Designing a Minibinder Against the Toxin Doc

The site on Doc, a toxin from Bacillota, poses a mixed chemical problem. Its helices expose leucine, isoleucine and methionine side chains among charges of both signs, while neighboring loops offer polar backbone groups. A binder has to accommodate them all on one surface. All structures and changes in binding described here are computed, not measured.

Target sequence: MKRLTRHQVLRLHTMLINETGGCYGLRDEGLLDSALNAPFQSFDGEDLYQTVPAKAARLGFSLINNHAFIDGNKRIGILVMLTFLEMNGFTPDCTDDELIQLGLQLAAGQMDDRQLLDWIIDHV

Starting binder, 63 residues: MTELEKRLLANARYLAGKALAIFIRLVRIYGPTGEGPTKEAAAEFFDFMPEIVREHDEAELAQ

The predicted pose of the binder on its target:
Amino acid sequence: MKRLTRHQVLRLHTMLINETGGCYGLRDEGLLDSALNAPFQSFDGEDLYQTVPAKAARLGFSLINNHAFIDGNKRIGILVMLTFLEMNGFTPDCTDDELIQLGLQLAAGQMDDRQLLDWIIDHV
Amino acid sequence: MTELEKRLLANARYLAGKALAIFIRLVRIYGPTGEGPTKEAAAEFFDFMPEIVREHDEAELAQ
Repeated sequence: MKRLTRHQVLRLHTMLINETGGCYGLRDEGLLDSALNAPFQSFDGEDLYQTVPAKAARLGFSLINNHAFIDGNKRIGILVMLTFLEMNGFTPDCTDDELIQLGLQLAAGQMDDRQLLDWIIDHV
Repeated sequence: MTELEKRLLANARYLAGKALAIFIRLVRIYGPTGEGPTKEAAAEFFDFMPEIVREHDEAELAQ
């Protein structure tokens, strides 16, 4: 299964800030590592998030809500989640307005990772 | 180049293109002008993404 490393995510964040504005910088390295590792955690020898869509939902949710970056947490969370899905054989289809609303709901705490998984499944 | 290596390279470029489309879309949505990234930024992104895919494929080839 293809996954993004911390250094790769940091570089993607810089590219996004360069093009979309905001402050550069990682506020908390531990919060970033937590977000990147959470999808791959196991309990009692079994993965907690067993499918690519389930891992992607946890990844996007945690990147947006852990607030590891000074700025652009919504932007990097959406970019990394969608890129992870593509790299592993899934292509969600939605309008730009639907994607904007998804990001806003996640950032506002109005959608958890299970609801995000349901959204991904409904759009692949 | 072997047939396997050709398929892996083609897949890496395909996925880089898909990832580039996502990047372009997000820059349009969240950027200040509503336009996509600069040509230079798009090229940098496209050159970066195959490294991620290739790293996994090279580990498989080493078996």

The binder meets Doc with two helices and the loop between them. Each trial edits the baseline, meaning the best design so far. Edited residues always belong to the binder.

Trial 1. The edit is tyrosine 30 to arginine, in the first helix, where the ring rests against target Thr20, Lys74 and Arg75. Taken on its own, this edit appears to disfavor predicted binding, and the baseline stays. Arg30 still touches Thr20 and Arg75, but its positive charge lies near those of Lys74 and Arg75, making repulsion a likely cost.

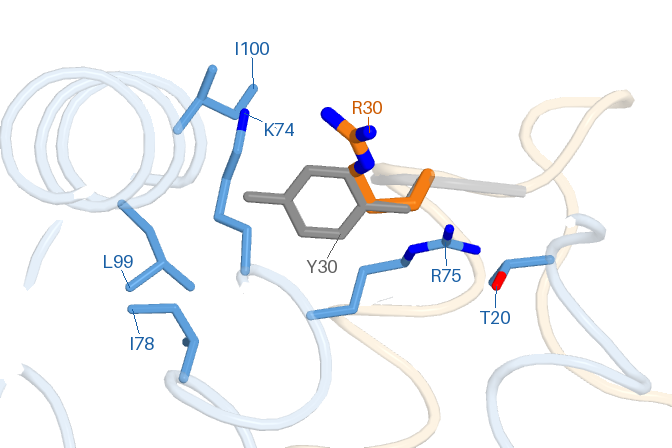
Tyrosine 30 to arginine, with the old side chain gray, the new one orange, and target residues including Thr20, Lys74 and Arg75 blue. These views use one predicted model apiece and draw its polar contacts as dashes; the discussion ignores those that don't recur across predictions.

Trial 2. Asparagine 11 to arginine, in the first helix, comes with histidine 56 to asparagine, in the second. Asn11 only grazes target Lys2, while His56 packs against it. The double mutant is predicted to bind more avidly and becomes the baseline. Asn56 keeps the Lys2 contact and adds a hydrogen bond to the backbone of target Arg3, whereas binder Arg11 finds no steady partner. The new bond plausibly helps, although this trial cannot separate the edits.

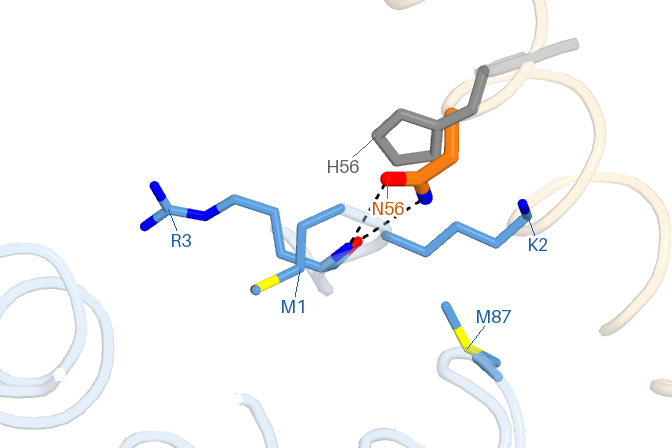
Histidine 56 to asparagine, beside target Met1, Lys2, Arg3 and Met87.

Trial 3. The second helix takes phenylalanine 48 to histidine and valine 53 to leucine. Phe48 covers target Gln8, Arg11, Leu12 and Met15; Val53 scarcely reaches target Lys2. I'd call the pair a predicted loser for binding, and it is dropped. Leu53 reaches target Met87, but His48 retains only Arg11, to which it now hydrogen-bonds. Uncovering Leu12 and Met15 may outweigh these gains.

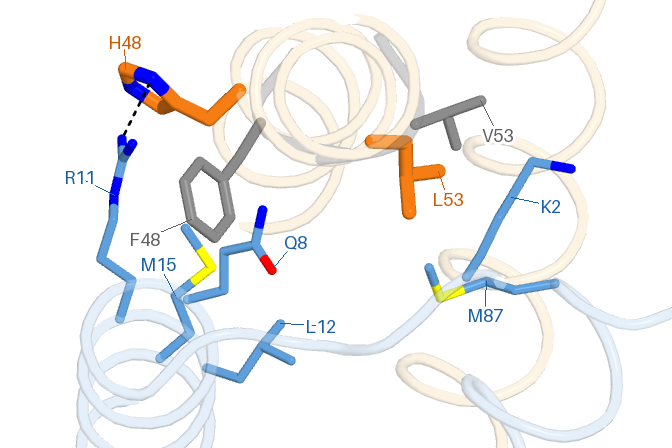
Phenylalanine 48 to histidine and valine 53 to leucine, with target Arg11, Leu12, Met15 and Met87.

Trial 4. Threonine 38 to arginine, in the loop, accompanies methionine 49 to tyrosine, in the second helix. The Thr38 backbone hydrogen-bonds to target Glu19, and Met49 touches target Thr83. Carrying both edits, the binder forms a modelled interaction stronger than the baseline's, and both are kept. Arg38 preserves the backbone bond and adds packing and a salt bridge with Glu19, while Tyr49 stays on Thr83. Charge pairing is an attractive explanation, but the tyrosine may also contribute.

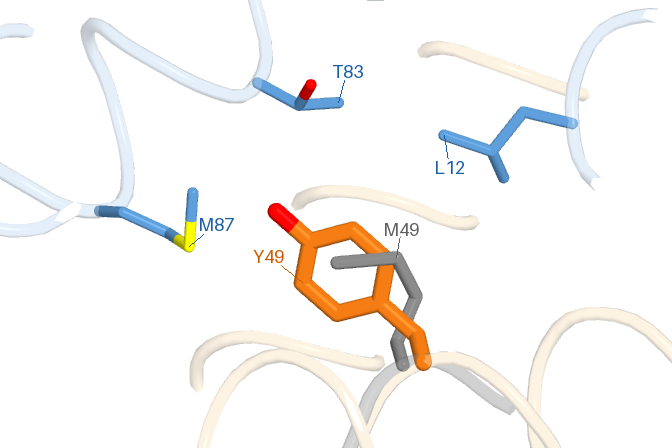
Methionine 49 to tyrosine, among target Leu12, Thr83 and Met87.

Trial 5. Arginine 11 to asparagine restores the starting residue. In the current baseline, binder Arg11 hydrogen-bonds to the backbone of target Met87 and lies near the positive target Lys2. With this edit introduced, predicted affinity rises, giving a new baseline. Asn11 makes no lasting contact, so relief of repulsion is the probable benefit. In hindsight, this points toward Asn56 as the useful edit of trial 2.

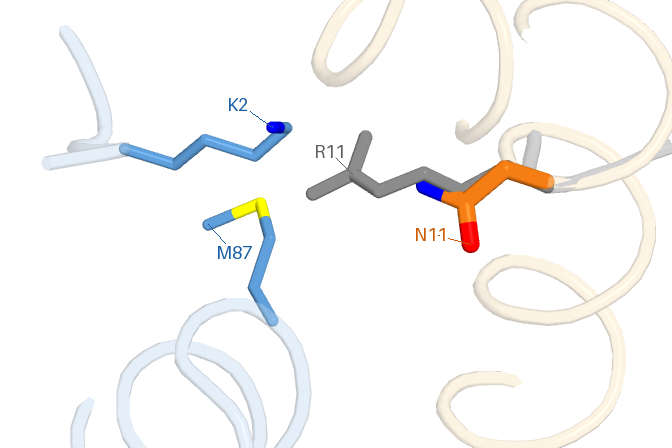
Arginine 11 to asparagine, near target Lys2 and Met87.

Trial 6. Leucine 26 to lysine and tyrosine 30 to alanine both alter the first helix. Leu26 lies on target Ile78 and Leu79, and Tyr30 on target Thr20, Lys74 and Arg75. Taken together, the edits appear to disfavor predicted binding strongly, and neither is kept. The variant cannot be placed reliably on Doc, so its contacts are unknown. Putting a charge against nonpolar side chains and removing a large ring could each be costly.

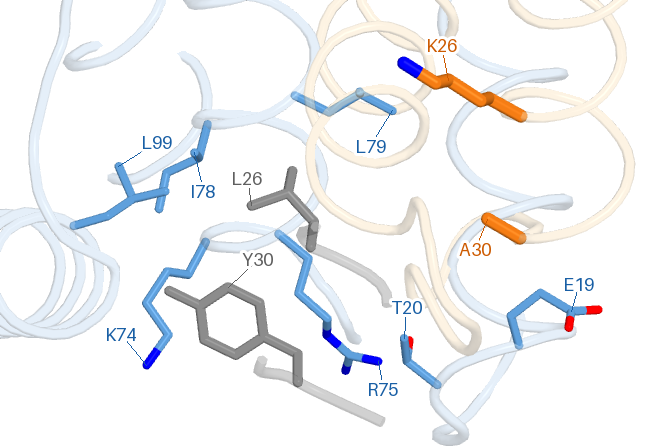
Leucine 26 to lysine and tyrosine 30 to alanine, laid onto the earlier pose, with target Thr20, Lys74, Arg75, Ile78 and Leu79.

Trial 7. Arginine 38 to histidine is paired with isoleucine 52 to lysine. Arg38 holds target Glu19, while Ile52, in the second helix, nestles against target Leu4 and Gln8. This mutant is expected to bind far less avidly than the baseline, which stands. No trustworthy arrangement of the complex emerges. Chemically, a mostly neutral histidine would be a poor salt-bridge partner, and lysine an awkward neighbor for Leu4, but either explanation is conjecture.

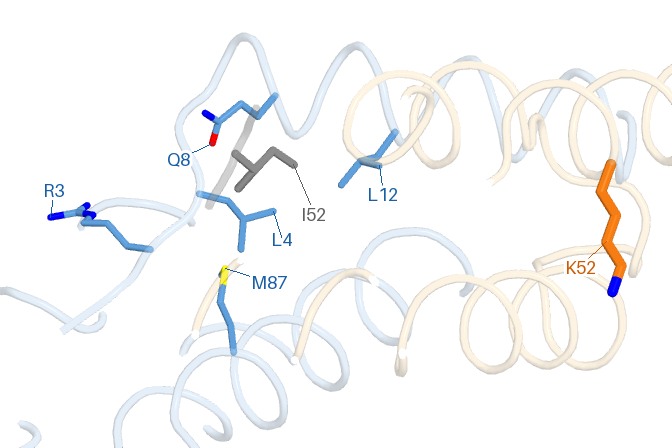
Isoleucine 52 to lysine, laid onto the earlier pose, with target Leu4, Gln8, Leu12 and Met87.

Trial 8. Glycine 31 to asparagine adds a side chain where the loop just brushes target Glu19 and Thr20. I'd call this edit about neutral for predicted binding, so glycine remains. Asn31 hydrogen-bonds to the Glu19 backbone, but binder Pro32 loses its contact with Thr20. Gain and loss may roughly cancel.

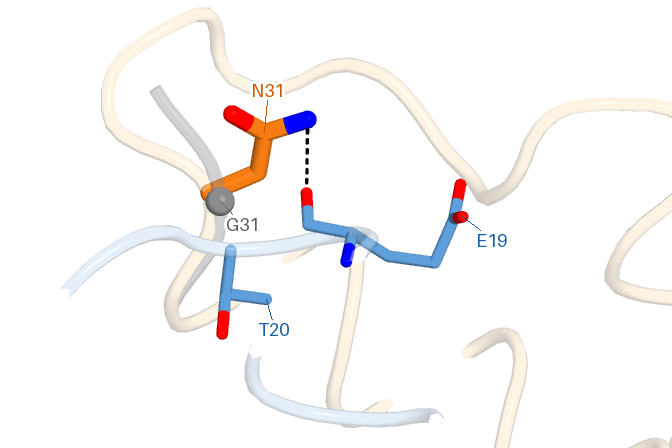
Glycine 31 to asparagine, beside target Glu19 and Thr20.

Trial 9. Asparagine 56 to leucine changes the residue that touches target Lys2 and bonds to the backbone of target Arg3. Carrying leucine, the binder forms a computed interaction far weaker than the baseline's, and the edit is discarded. Leu56 still touches Lys2, but its side chain cannot hydrogen-bond. The original histidine also lacked the Arg3 bond, supporting the inference that it matters, although contacts shift elsewhere too.

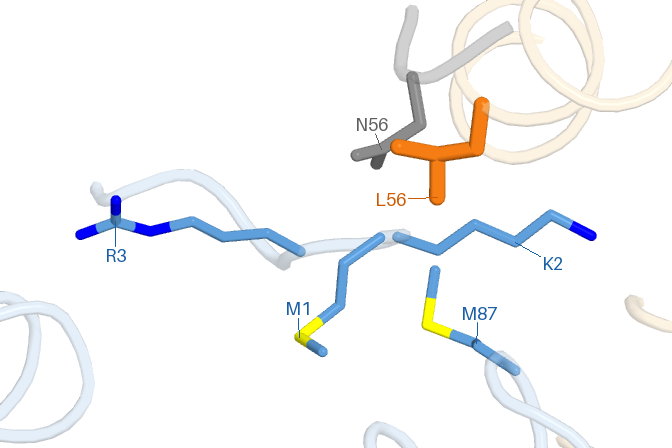
Asparagine 56 to leucine, with target Met1, Lys2, Arg3 and Met87.

Trial 10. The first helix takes alanine 19 to methionine and arginine 25 to aspartate. Ala19 hardly meets target Thr83. Arg25 hydrogen-bonds to the target backbone at Cys94 and Thr95, forms a salt bridge with Asp96 and leans on Leu99. With both edits introduced, predicted affinity falls sharply, and the baseline stays. Met19 now rests on Thr83, but Asp25 has no stable partner. Losing arginine's network and bringing an acid toward Asp96 probably outweigh the added packing.

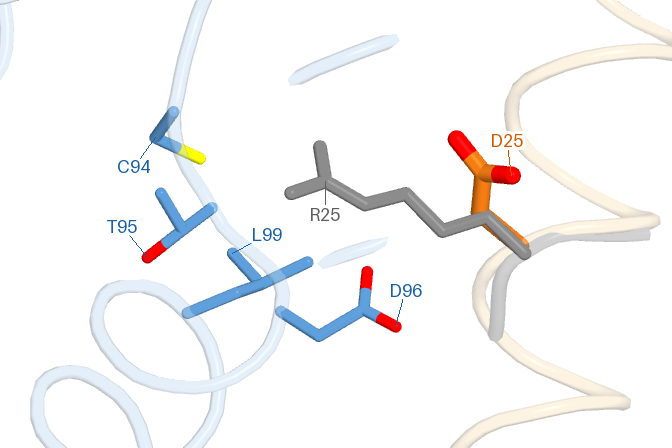
Arginine 25 to aspartate, facing target Cys94, Thr95, Asp96 and Leu99.

Trial 11. Isoleucine 22 to leucine joins tyrosine 30 to asparagine in the first helix. Ile22 contacts target Leu82 and Thr83; Tyr30 contacts target Thr20, Lys74 and Arg75. Taken as a pair, the edits appear to disfavor modelled binding and are set aside. Leu22 loses Thr83, and Asn30 loses Lys74. Reduced packing at either position could be responsible, despite a new salt bridge between binder Lys18 and target Glu86.

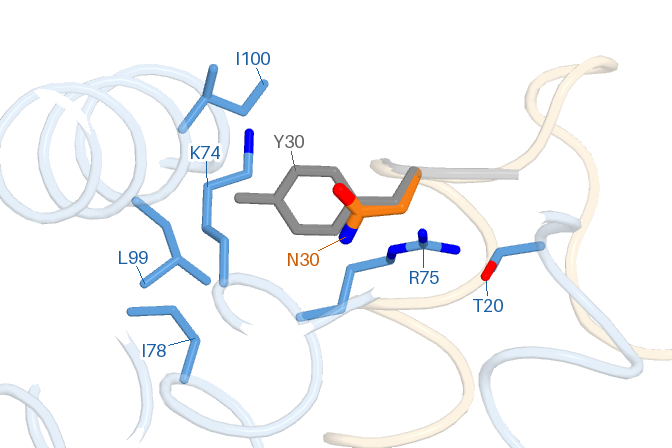
Tyrosine 30 to asparagine, near target Thr20, Lys74, Arg75 and Ile78.

Trial 12. The single edit is arginine 25 to glycine, at the position engaging target Cys94, Thr95, Asp96 and Leu99. The mutant is predicted to bind less avidly than the baseline and is not kept. Gly25 holds none of these contacts, and new packing elsewhere apparently fails to compensate. This isolates position 25 and suggests that arginine's network is valuable, though glycine may also loosen the helix.

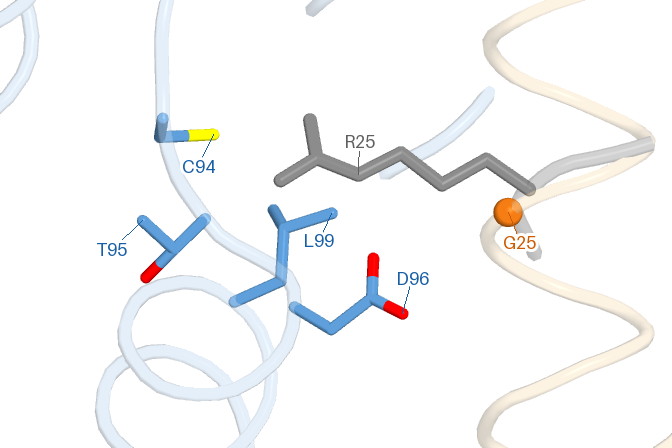
Arginine 25 to glycine, with target Cys94, Thr95, Asp96 and Leu99.

Trial 13. Phenylalanine 23 to arginine comes with isoleucine 52 to leucine. Phe23, in the first helix, covers target Met15 and Leu16, while Ile52 meets target Leu4 and Gln8. I'd call the combination a heavy loser for predicted binding, leaving the baseline unchanged. Arg23 touches Met15 and bonds to its backbone but abandons Leu16. Leu52 keeps its partners and adds target Met87. Suspicion therefore falls on the lost aromatic ring, without proof.

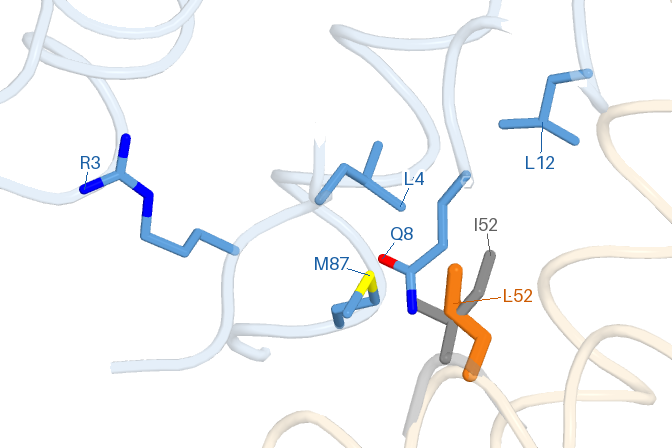
Isoleucine 52 to leucine, among target Leu4, Gln8, Leu12 and Met87.

Trial 14. Phenylalanine 45 to tryptophan enlarges a second-helix ring seated on target Leu12 and Met15. Carrying tryptophan, the binder forms a predicted interaction far weaker than the baseline's, so phenylalanine stays. Trp45 retains both partners and reaches target Leu79. However, binder Leu15, Ile22 and Phe48 lose target Met87, Thr83 and Leu12, respectively. The bulkier ring may push its neighbors out of position.

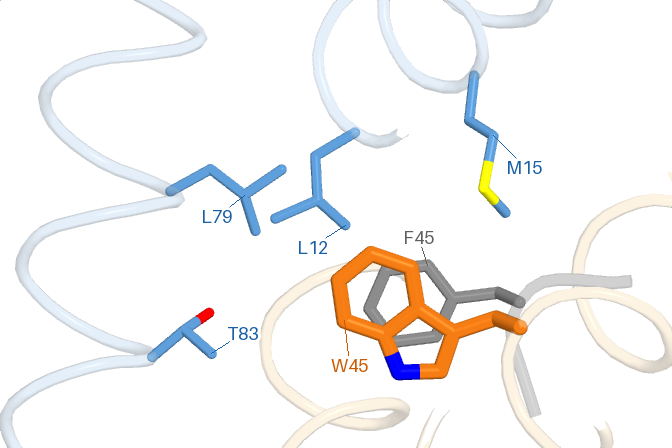
Phenylalanine 45 to tryptophan, against target Leu12, Met15, Leu79 and Thr83.

Trial 15. Isoleucine 22 to valine accompanies glutamate 44 to glutamine. Ile22 sits on target Leu82 and Thr83; Glu44, in the second helix, forms a salt bridge with target Arg11 and touches target Met15. With these edits introduced, computed affinity drops steeply, and both are rejected. Val22 keeps only Leu82, and Gln44 merely skims Met15. Shorter reach and lost charge may both matter, even though binder Glu51 now pairs with target Arg11.

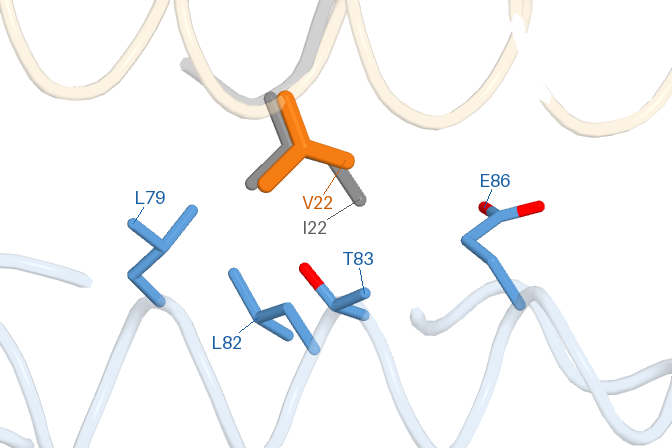
Isoleucine 22 to valine, with target Leu79, Leu82, Thr83 and Glu86.

Trial 16. The edits are phenylalanine 23 to histidine and arginine 38 to phenylalanine. Phe23 lies over target Met15 and Leu16, and Arg38 grips target Glu19. Taken together, they appear to disfavor predicted binding greatly, and the baseline holds. His23 preserves the packing partners and adds a hydrogen bond to Glu19, but Phe38 makes no sustained contact. Likely costs are the loop's lost bonds and a more polar ring on a nonpolar patch.

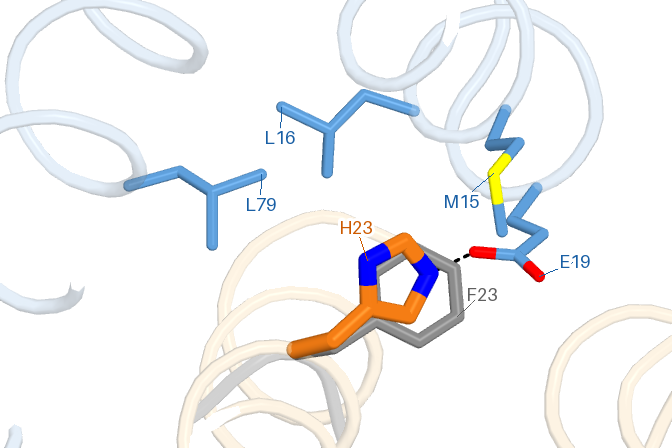
Phenylalanine 23 to histidine, beside target Met15, Leu16, Glu19 and Leu79.

Trial 17. Arginine 25 to proline is combined with glutamate 55 to tyrosine. Arg25 engages target Cys94, Thr95, Asp96 and Leu99; Glu55, in the second helix, hydrogen-bonds to target Gln8. The mutant is expected to bind far less avidly than the baseline and is dropped. Pro25 touches only Leu99, and Tyr55 trades the Gln8 bond for contact with target Thr5. The missing polar interactions probably hurt, and proline may also distort the helix.

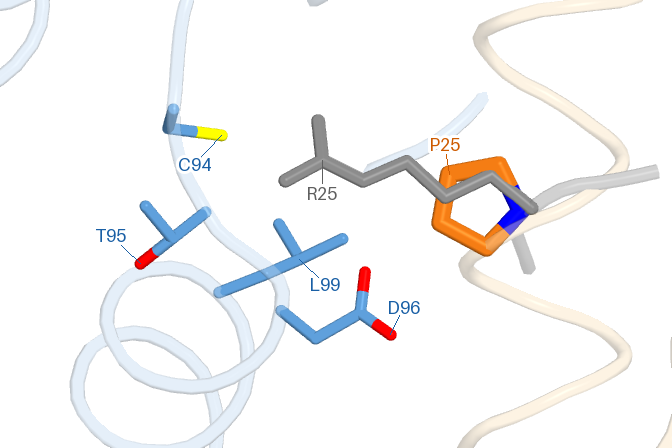
Arginine 25 to proline, near target Cys94, Thr95, Asp96 and Leu99.

Trial 18. Phenylalanine 48 to tyrosine adds a hydroxyl to the ring covering target Gln8, Arg11, Leu12 and Met15. I'd call it roughly neutral for predicted binding, and the baseline keeps phenylalanine. Tyr48 loses Gln8 but, unlike histidine in trial 3, still covers Leu12 and Met15. That nonpolar coverage seems to be this position's main job.

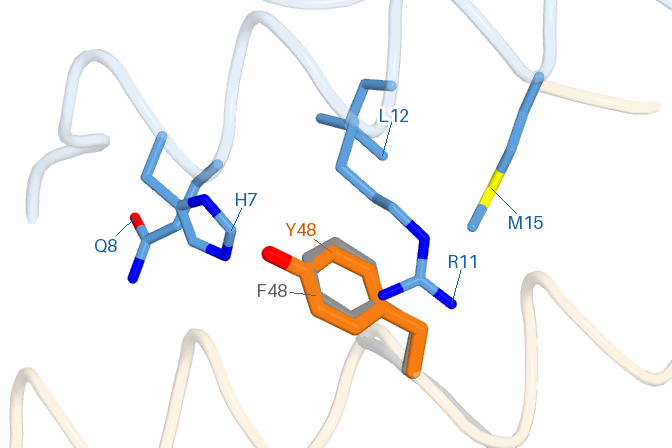
Phenylalanine 48 to tyrosine, with target His7, Gln8, Arg11, Leu12 and Met15.

The best design overall is the baseline from trial 5. It differs from the start by threonine 38 to arginine, methionine 49 to tyrosine and histidine 56 to asparagine. Its interface is modelled with confidence, and it is predicted to bind far better than the starting design.

Final sequence: MTELEKRLLANARYLAGKALAIFIRLVRIYGPTGEGPRKEAAAEFFDFYPEIVRENDEAELAQ

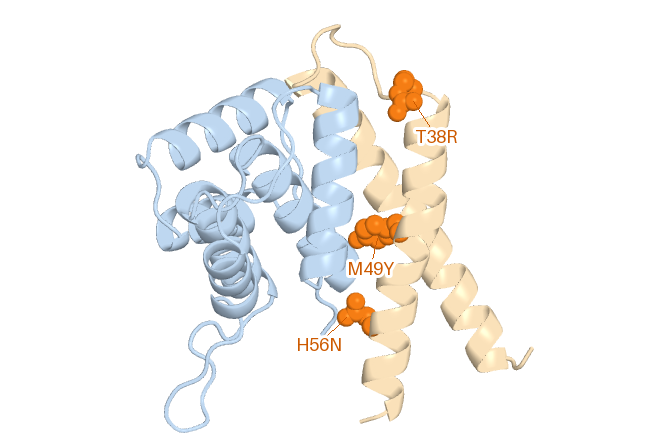
The final complex, with the target pale blue, the binder pale orange, and side chains that differ from the start as orange spheres.

What does Doc want from a binder? The predictions favor a closely fitted nonpolar core. Binder Phe23, Phe45 and Phe48 cover the target's Leu12, Met15 and Leu16 patch, with tyrosine also acceptable at position 48. Binder Ile22 and Leu26 supply aliphatic packing against target Ile78, Leu79, Leu82 and Thr83, as binder Ile52 does against target Leu4. Binder Tyr30 offers an uncharged ring to target Lys74 and Arg75, and binder Tyr49 rests on target Thr83. Several of these preferences come only from paired edits and remain tentative.

Around that core, the predictions favor matched polar partners: binder Arg25 for target Asp96 and the adjacent backbone, binder Asn56 for the backbone of target Arg3 and, less certainly, binder Arg38 and Glu44 for target Glu19 and Arg11, respectively. They argue against positive charge beside target Lys2, Lys74 or Arg75, against charged or polar replacements in the core, and against the extra bulk of tryptophan at binder position 45.